Designing a nanobody against the RRM domain of C902.04

The nanobody covers a patch of helix, loops and strands on its target, the RRM domain of the uncharacterized RNA-binding protein C902.04 from Schizosaccharomyces pombe. Every structure and outcome here comes from computed prediction, not measurement.

Target sequence: TALEVRNIPEEHFNEENIRSFFSKFGVLEKVELNPTHHSCVLEFTSHEAANNAWSSPEPIFNNRFIKIFWYNP

Starting nanobody: EVQLVESGGRLVRTGGSLRLSCAASGSIDSIYSVGWFRQAPGKEREVVALIRWSINTTWHADFVKGRFTISRDNAKNTVYLQMNSLKPEDTAVYYCAALDEYDDDEYWGQGTQVTVSS

Co-folded model of the target and the binder:
């Protein structure tokens, strides 16, 4: 149920912005930032929410591509 | 690396329709997503629509919702933007761009001019 989000714009790379965007897909259990790679790990409480987020091509913060992968520890 | 070539931009009247094409070549098997962007003179480039390459889920910006549709032809490695009910404010250079699964680079086409006359 965990995802890795990459290519997050620096000006919006903070937990509050990330939670605000991704909470539309479901309840987030955990958000873990990785500033050195401009990425984060998201953990949803349900697999359905995670799958909906994973499949969405919606841009974060206008005009930015993001990439969402299933988290692979 | 991915190469993208846009085509189909032209002059159309308000209320008209137009279909843009974005032909992809090169390392196309590793494409994560493709999008259409536009930039009017003196304005910042803005995202119009996006499609996930392998699963074909789509997104459209609110300002084009119901009027533009992004789609992909799997057999031709081509992404389309069907533009209906065109307005003068849709006038811009339209670019397609791709993200690759394995690198952090954005791959951009050269752009195609769309002009909507009143």
């Amino acid at each position: 149920t965990a995802l890795e989000v990459r290519n997050i714009p620096e000006e919006h790379f903070n937990e509050e912005n990330i939670r605000s965007f991704f909470s539309k897909f479901g309840v987030l259990e955990k958000v873990e930032l990785n500033p050195t790679h401009h990425s984060c790990v998201l953990e949803f409480t349900s697999h359905e929410a995670a799958n909906n987020a994973w499949s969405s091509p919606e841009p974060i913060f206008n005009n930015r591509f993001i990439k969402i992968f299933w988290y692979n520890p | 690396e991915v190469q993208l070539v846009e085509s189909g931009g032209r002059l159309v009247r308000t209320g008209g329709s137009l279909r843009l094409s974005c032909a992809a070549s090169g390392s196309i098997d590793s494409i994560y997503s493709v999008g259409w962007f536009r930039q009017a003179p003196g304005k910042e480039r803005e995202v119009v629509a996006l499609i996930r390459w392998s699963i074909n889920t789509t997104w459209h910006a609110d300002f084009v919702k119901g009027r533009f549709t992004i789609s992909r032809d799997n057999a031709k490695n081509t992404v389309y933007l069907q533009m209906n009910s065109l307005k003068p404010e849709d006038t811009a250079v339209y670019y397609c761009a791709a993200l690759d699964e394995y690198d952090d680079d954005e791959y951009w086409g050269q752009g195609t001019q769309v002009t909507v006359s009143s």

Numbering runs sequentially along each chain, with no antibody scheme. At the start, the binder's CDR2 covers target Trp54 through Pro59, CDR3 meets target Phe65 and Lys67, and CDR1 reaches target Lys67 through Phe69. Each round mutates the incumbent, the best design so far.

Problem 1. If the binder carries L99F and D104S, does predicted binding get stronger?

Solution. No, it is predicted to weaken. In the starting CDR3, Leu99 rests against target Phe65 and Lys67, and Asp104 forms a salt bridge with that lysine. The variant cannot be placed reliably, so its contacts are unknown. The starting design stays.

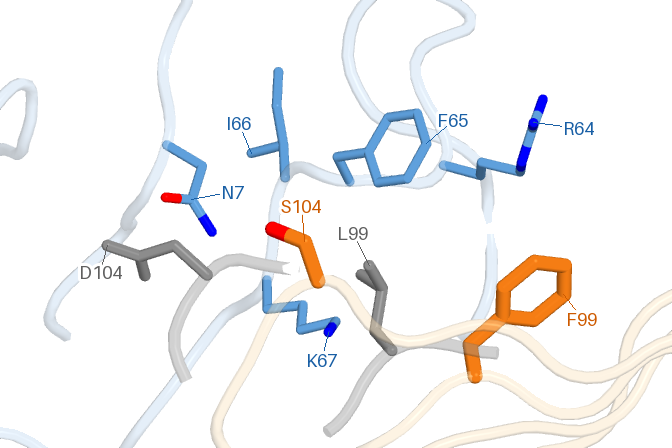
L99F and D104S near target Phe65 and Lys67, with old side chains gray, new ones orange and target residues blue. In every panel, a dashed line is a polar contact in that particular model; the discussion ignores those that don't recur across predictions.

Problem 2. Do S33Y and I55V reduce the binder's predicted hold on the target?

Solution. No, the modelled hold becomes firmer, and this variant becomes the incumbent. In CDR1, Ser33 only grazes target Phe65, whereas Tyr33 lies against target Arg64 and hydrogen-bonds to it. In CDR2, Val55 keeps isoleucine's contacts with target Trp54 and Ser55. Binder Glu101 also gains a backbone hydrogen bond to target Lys67. Tyrosine's reach plausibly helps, but neither mutation is tested alone.

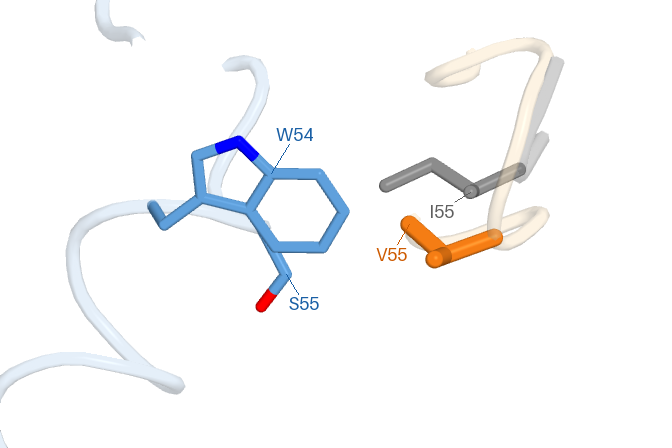
I55V beside target Trp54 and Ser55.

Problem 3. True or false: the Y33E, D104Q, E106H variant and the incumbent are predicted to bind about equally.

Solution. False; predicted binding is worse. Binder Glu33 loses tyrosine's grip on target Arg64, and His106 in CDR3 touches that arginine without glutamate's salt bridge. Binder Gln104 keeps the hydrogen bond to target Asn7 that Asp104 makes in the incumbent. Poorer pairing with the arginine may explain the loss.

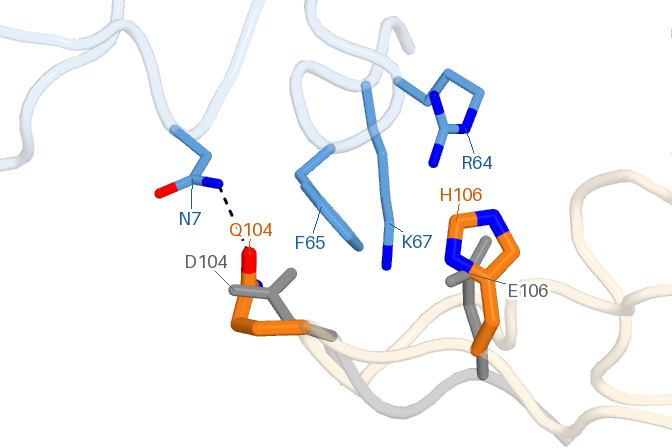
E106H and D104Q with target Asn7, Arg64, Phe65 and Lys67.

Problem 4. How does the V55T, T57I variant stack up against the incumbent?

Solution. It falls behind in predicted binding. Binder Thr55 keeps valine's contact with target Trp54 but not Ser55. Nearby in CDR2, Ile57 meets target Pro57 but lacks the hydroxyl for threonine's hydrogen bond to the target's Ser55 backbone. Binder Tyr33 also loses its bond to target Arg64.

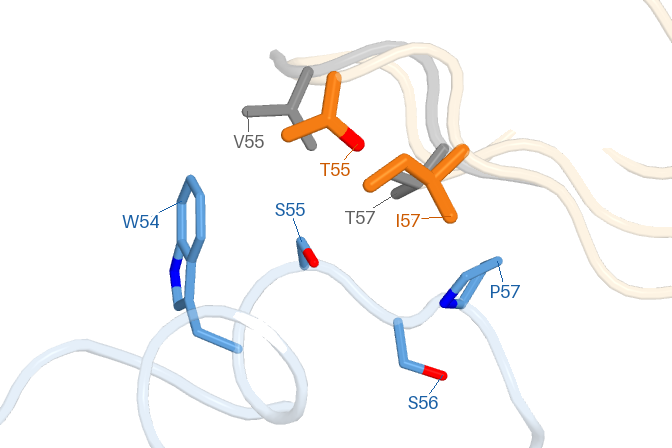
T57I and V55T along target Trp54 through Pro57.

Problem 5. Do R52K, T58M and D104Y together bring a gain in predicted affinity?

Solution. Yes, predicted affinity improves, and all three carry forward. Binder Tyr104 trades aspartate's hydrogen bond for packing against target Asn7, Phe65 and Lys67, a surface that may suit a broad ring. In CDR2, Lys52 keeps arginine's bond to the target's Trp54 backbone and adds contact with target Ser55, while position 58 remains peripheral. No single mutation can take the credit.

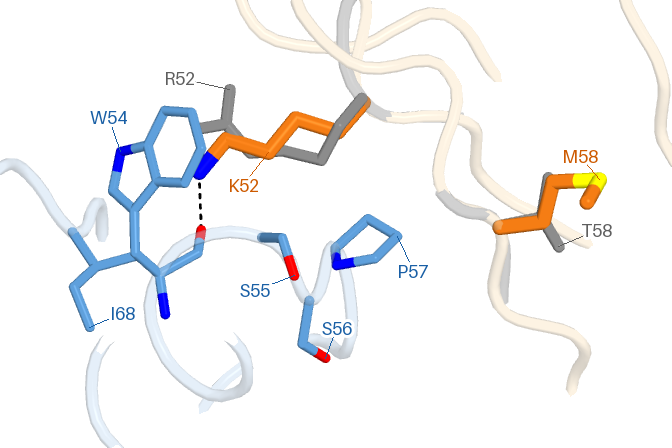
R52K and T58M near target Trp54 through Pro57.

Problem 6. Do T57L and G100D leave the target more firmly bound in the prediction?

Solution. Yes, predicted binding is firmer, making this the incumbent. Binder Leu57 gives up threonine's hydrogen bond and lies across target Ser55 and Pro57, whose nonpolar ring plausibly suits it. Gly100 in CDR3 keeps the backbone bond to target Lys67, which needs no side chain. Binder Tyr33 shifts its hydrogen bond from target Arg64 to the Pro57 backbone, and binder Lys52 gains one to the target's Ser56 backbone.

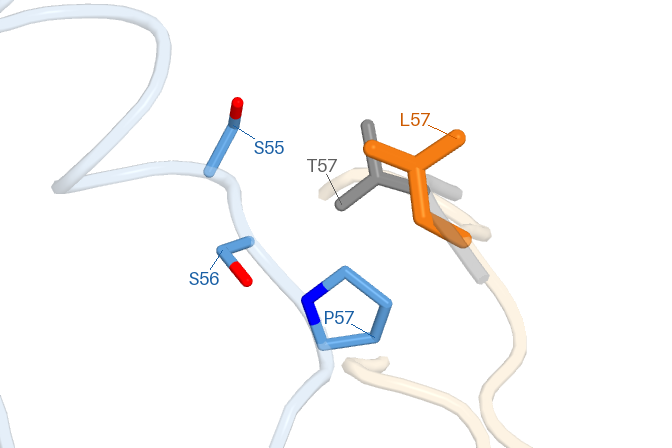
T57L beside target Ser55, Ser56 and Pro57.

Problem 7. If the binder carries Y33H and W59L, does predicted binding strengthen?

Solution. No, it is predicted to weaken greatly. Trp59 in CDR2 spans target Pro57, Glu58 and Pro59, while leucine reaches only the last. Binder His33 still touches target Arg64 but loses Pro57. Both side chains shrink, probably leaving this loop poorly covered.

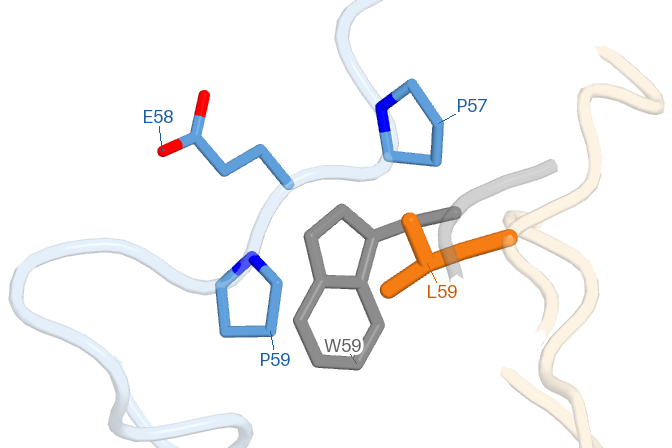
W59L with target Pro57, Glu58 and Pro59.

Problem 8. Do Y33N and E101D reduce the predicted hold?

Solution. Yes, the computed hold drops sharply. Binder Asn33 hydrogen-bonds to target Arg64 but lacks tyrosine's packing and its bond to target Pro57. Asp101 in CDR3 retains the backbone bond to target Lys67. This suggests that polar contacts alone cannot replace the ring.

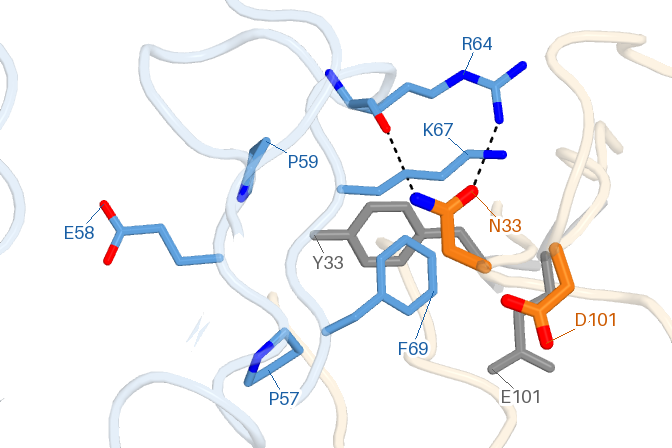
Y33N and E101D with target Pro57, Arg64, Lys67 and Phe69.

Problem 9. True or false: the Y32F, E101N variant roughly matches the incumbent in predicted binding.

Solution. False; it is predicted to bind far worse, and no trustworthy arrangement emerges. In the incumbent's CDR1, Tyr32 sits against target Lys67 and Phe69 and hydrogen-bonds to the Ile68 backbone, while binder Glu101 bonds through its backbone to target Lys67. Losing the hydroxyl, the negative charge near that lysine, or both may be responsible.

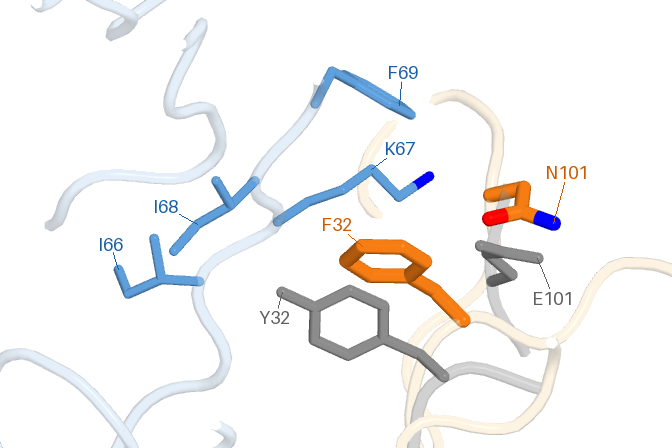
Y32F and E101N along target Ile66 through Phe69.

Problem 10. How does the Y33T, L57H variant compare with the incumbent?

Solution. It trails in predicted binding. Binder Thr33 still touches target Pro57 but loses the backbone bond there and the contact with target Arg64. Binder His57 gains a hydrogen bond to target Ser55 while giving up leucine's contact with target Pro57. The new bond apparently does not repay these losses.

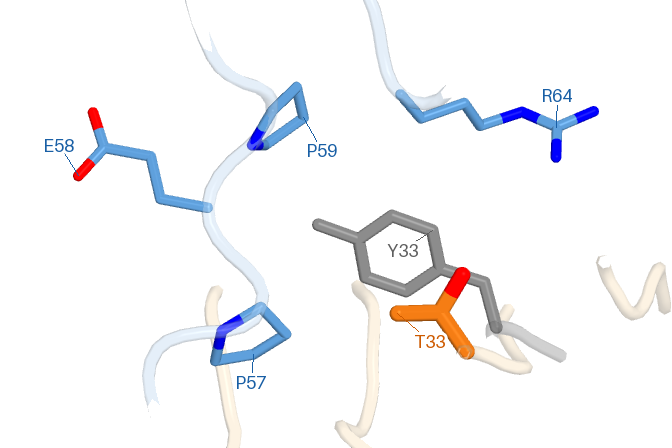
Y33T near target Pro57 and Arg64.

Problem 11. Do L57F and D103S raise predicted affinity?

Solution. No, they greatly reduce predicted affinity. Like leucine, binder Phe57 meets target Ser55 and Pro57, and Ser103 in CDR3 keeps aspartate's backbone bond to target Lys67. The contacts do not explain this result.

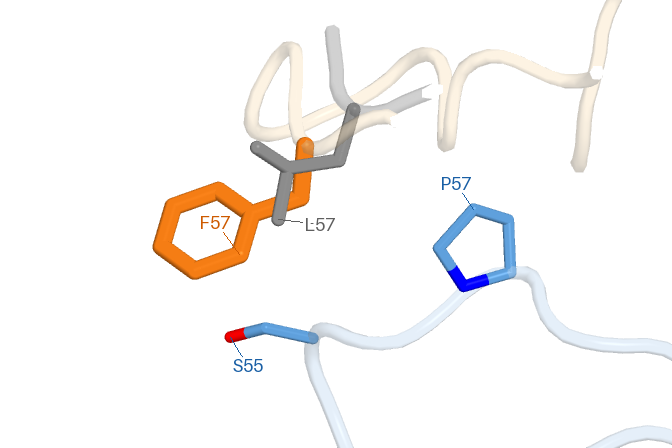
L57F beside target Ser55 and Pro57.

Problem 12. Is the target expected to be held more firmly with Y32L, L57Y and E106W?

Solution. No, the expected hold is much looser, and the complex is too uncertain to read contacts from. The binder loses Tyr32's ring and hydroxyl, gains bulk at position 57, and gives up the Glu106 charge that pairs with target Arg64. Any of these could contribute.

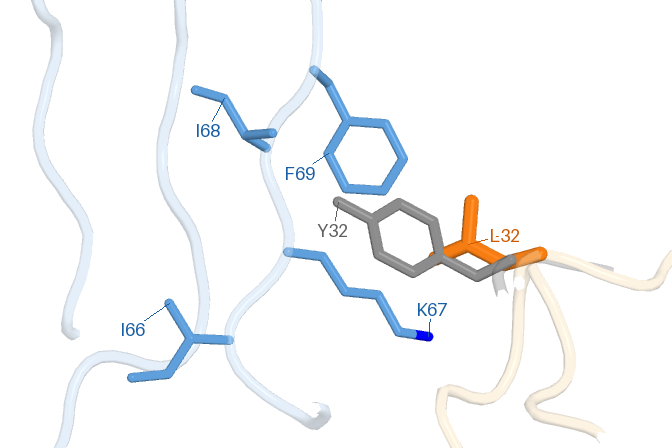
Y32L, laid onto the earlier design's pose, near target Ile66 through Phe69.

Problem 13. With V55I, L57S and G100D, does predicted binding get stronger?

Solution. No, it is predicted to become far weaker. Binder Ile55 and Asp100 preserve their positions' contacts, and Ser57 swaps packing on target Ser55 for a bond to its backbone. Elsewhere, binder Tyr33 stops packing against target Pro57, and binder Tyr104 against target Lys67, suggesting a wider loosening.

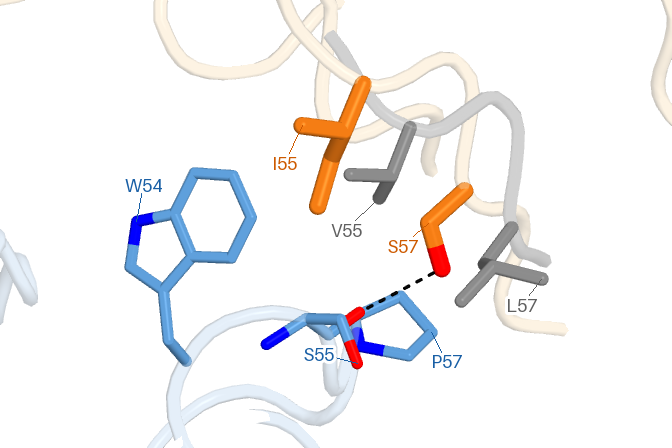
L57S and V55I with target Trp54, Ser55 and Pro57.

Problem 14. Do Y33A and E101D loosen the predicted hold?

Solution. Yes, the modelled hold is greatly reduced. Binder Ala33, probably too short to bridge target Pro57 and Arg64, makes no lasting contact. Binder Asp101 loses the backbone bond to target Lys67, and binder Tyr104 also leaves that lysine.

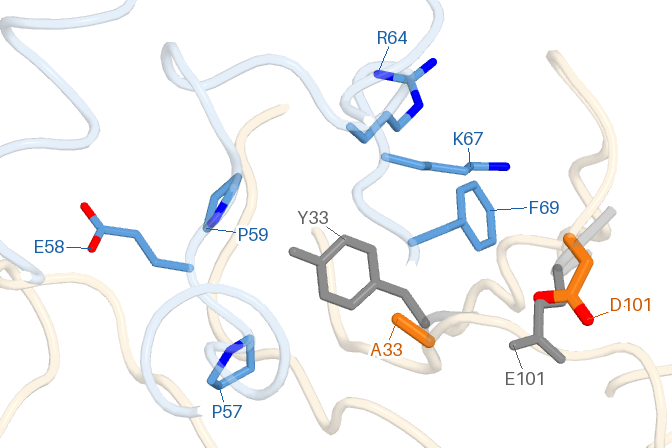
Y33A and E101D with target Pro57, Arg64, Lys67 and Phe69.

Problem 15. True or false: K52R, L57T and M58P leave predicted binding about the same.

Solution. False; predicted binding is far worse. Binder Arg52 touches the target but lacks lysine's bonds to the target's Trp54 and Ser56 backbone, and binder Tyr33 loses target Pro57. Binder positions 57 and 58 keep their contacts. Since arginine makes the Trp54 bond in earlier rounds, the new proline may be distorting CDR2.

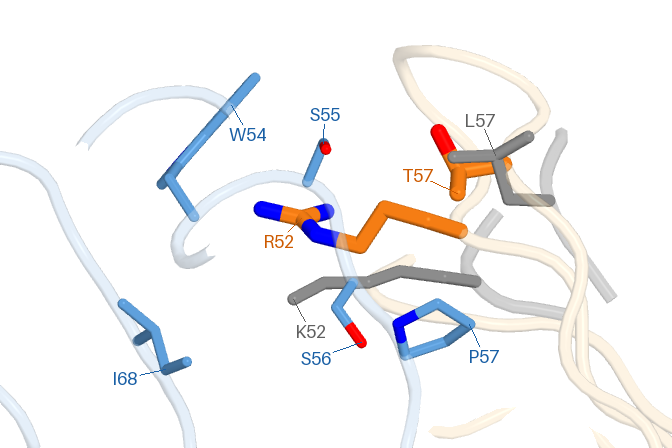
K52R and L57T along target Trp54 through Pro57.

Problem 16. How does the L50Y, L57F variant stack up against the incumbent?

Solution. It lands far behind in predicted binding, with no dependable placement. In the incumbent's CDR2, Leu50 rests on target Pro59, and Leu57 on target Ser55 and Pro57. Larger rings may crowd this loop.

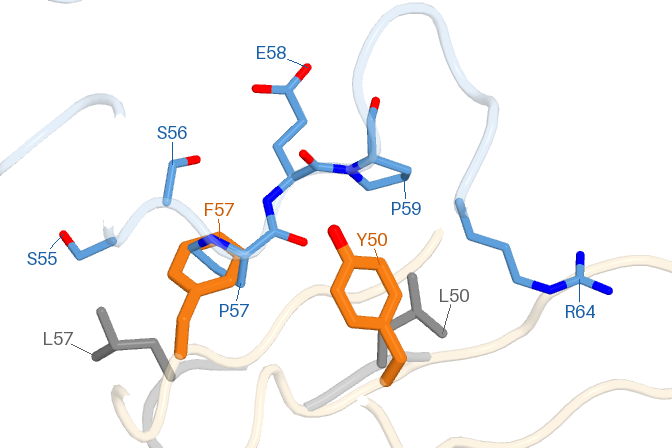
L50Y and L57F, laid onto the earlier design's pose, near target Ser55, Pro57 and Pro59.

The best design comes from round 6 and is predicted to bind far better than the start, with a confidently modelled interface. It carries S33Y, R52K, I55V, T57L, T58M, D100G and D104Y.

Final nanobody: EVQLVESGGRLVRTGGSLRLSCAASGSIDSIYYVGWFRQAPGKEREVVALIKWSVNLMWHADFVKGRFTISRDNAKNTVYLQMNSLKPEDTAVYYCAALGEYDYDEYWGQGTQVTVSS

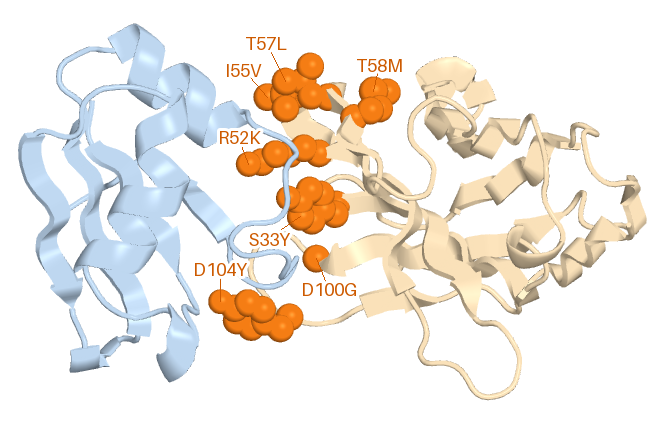
The final complex, with the target pale blue, the binder pale orange and side chains that differ from the start as orange spheres.

Because every round combines mutations, preferences at single positions are inferences. Along target Trp54 through Pro59, the predictions favor a binder with aliphatic Leu50, Val55 and Leu57, a broad Trp59, and Lys52 bonding to the target's backbone. In CDR1 they favor tyrosines at 32 and 33, which both pack and hydrogen-bond. In CDR3 they favor Leu99 and Tyr104 against target Lys67, backbone bonds to that lysine from positions 100, 101 and 103, and acidic Glu106 opposite target Arg64. They disfavor variants that replace either CDR1 tyrosine, shrink binder Trp59, remove the negative charge at 106, put proline at 58, or add aromatic bulk at 50, 57 or 99.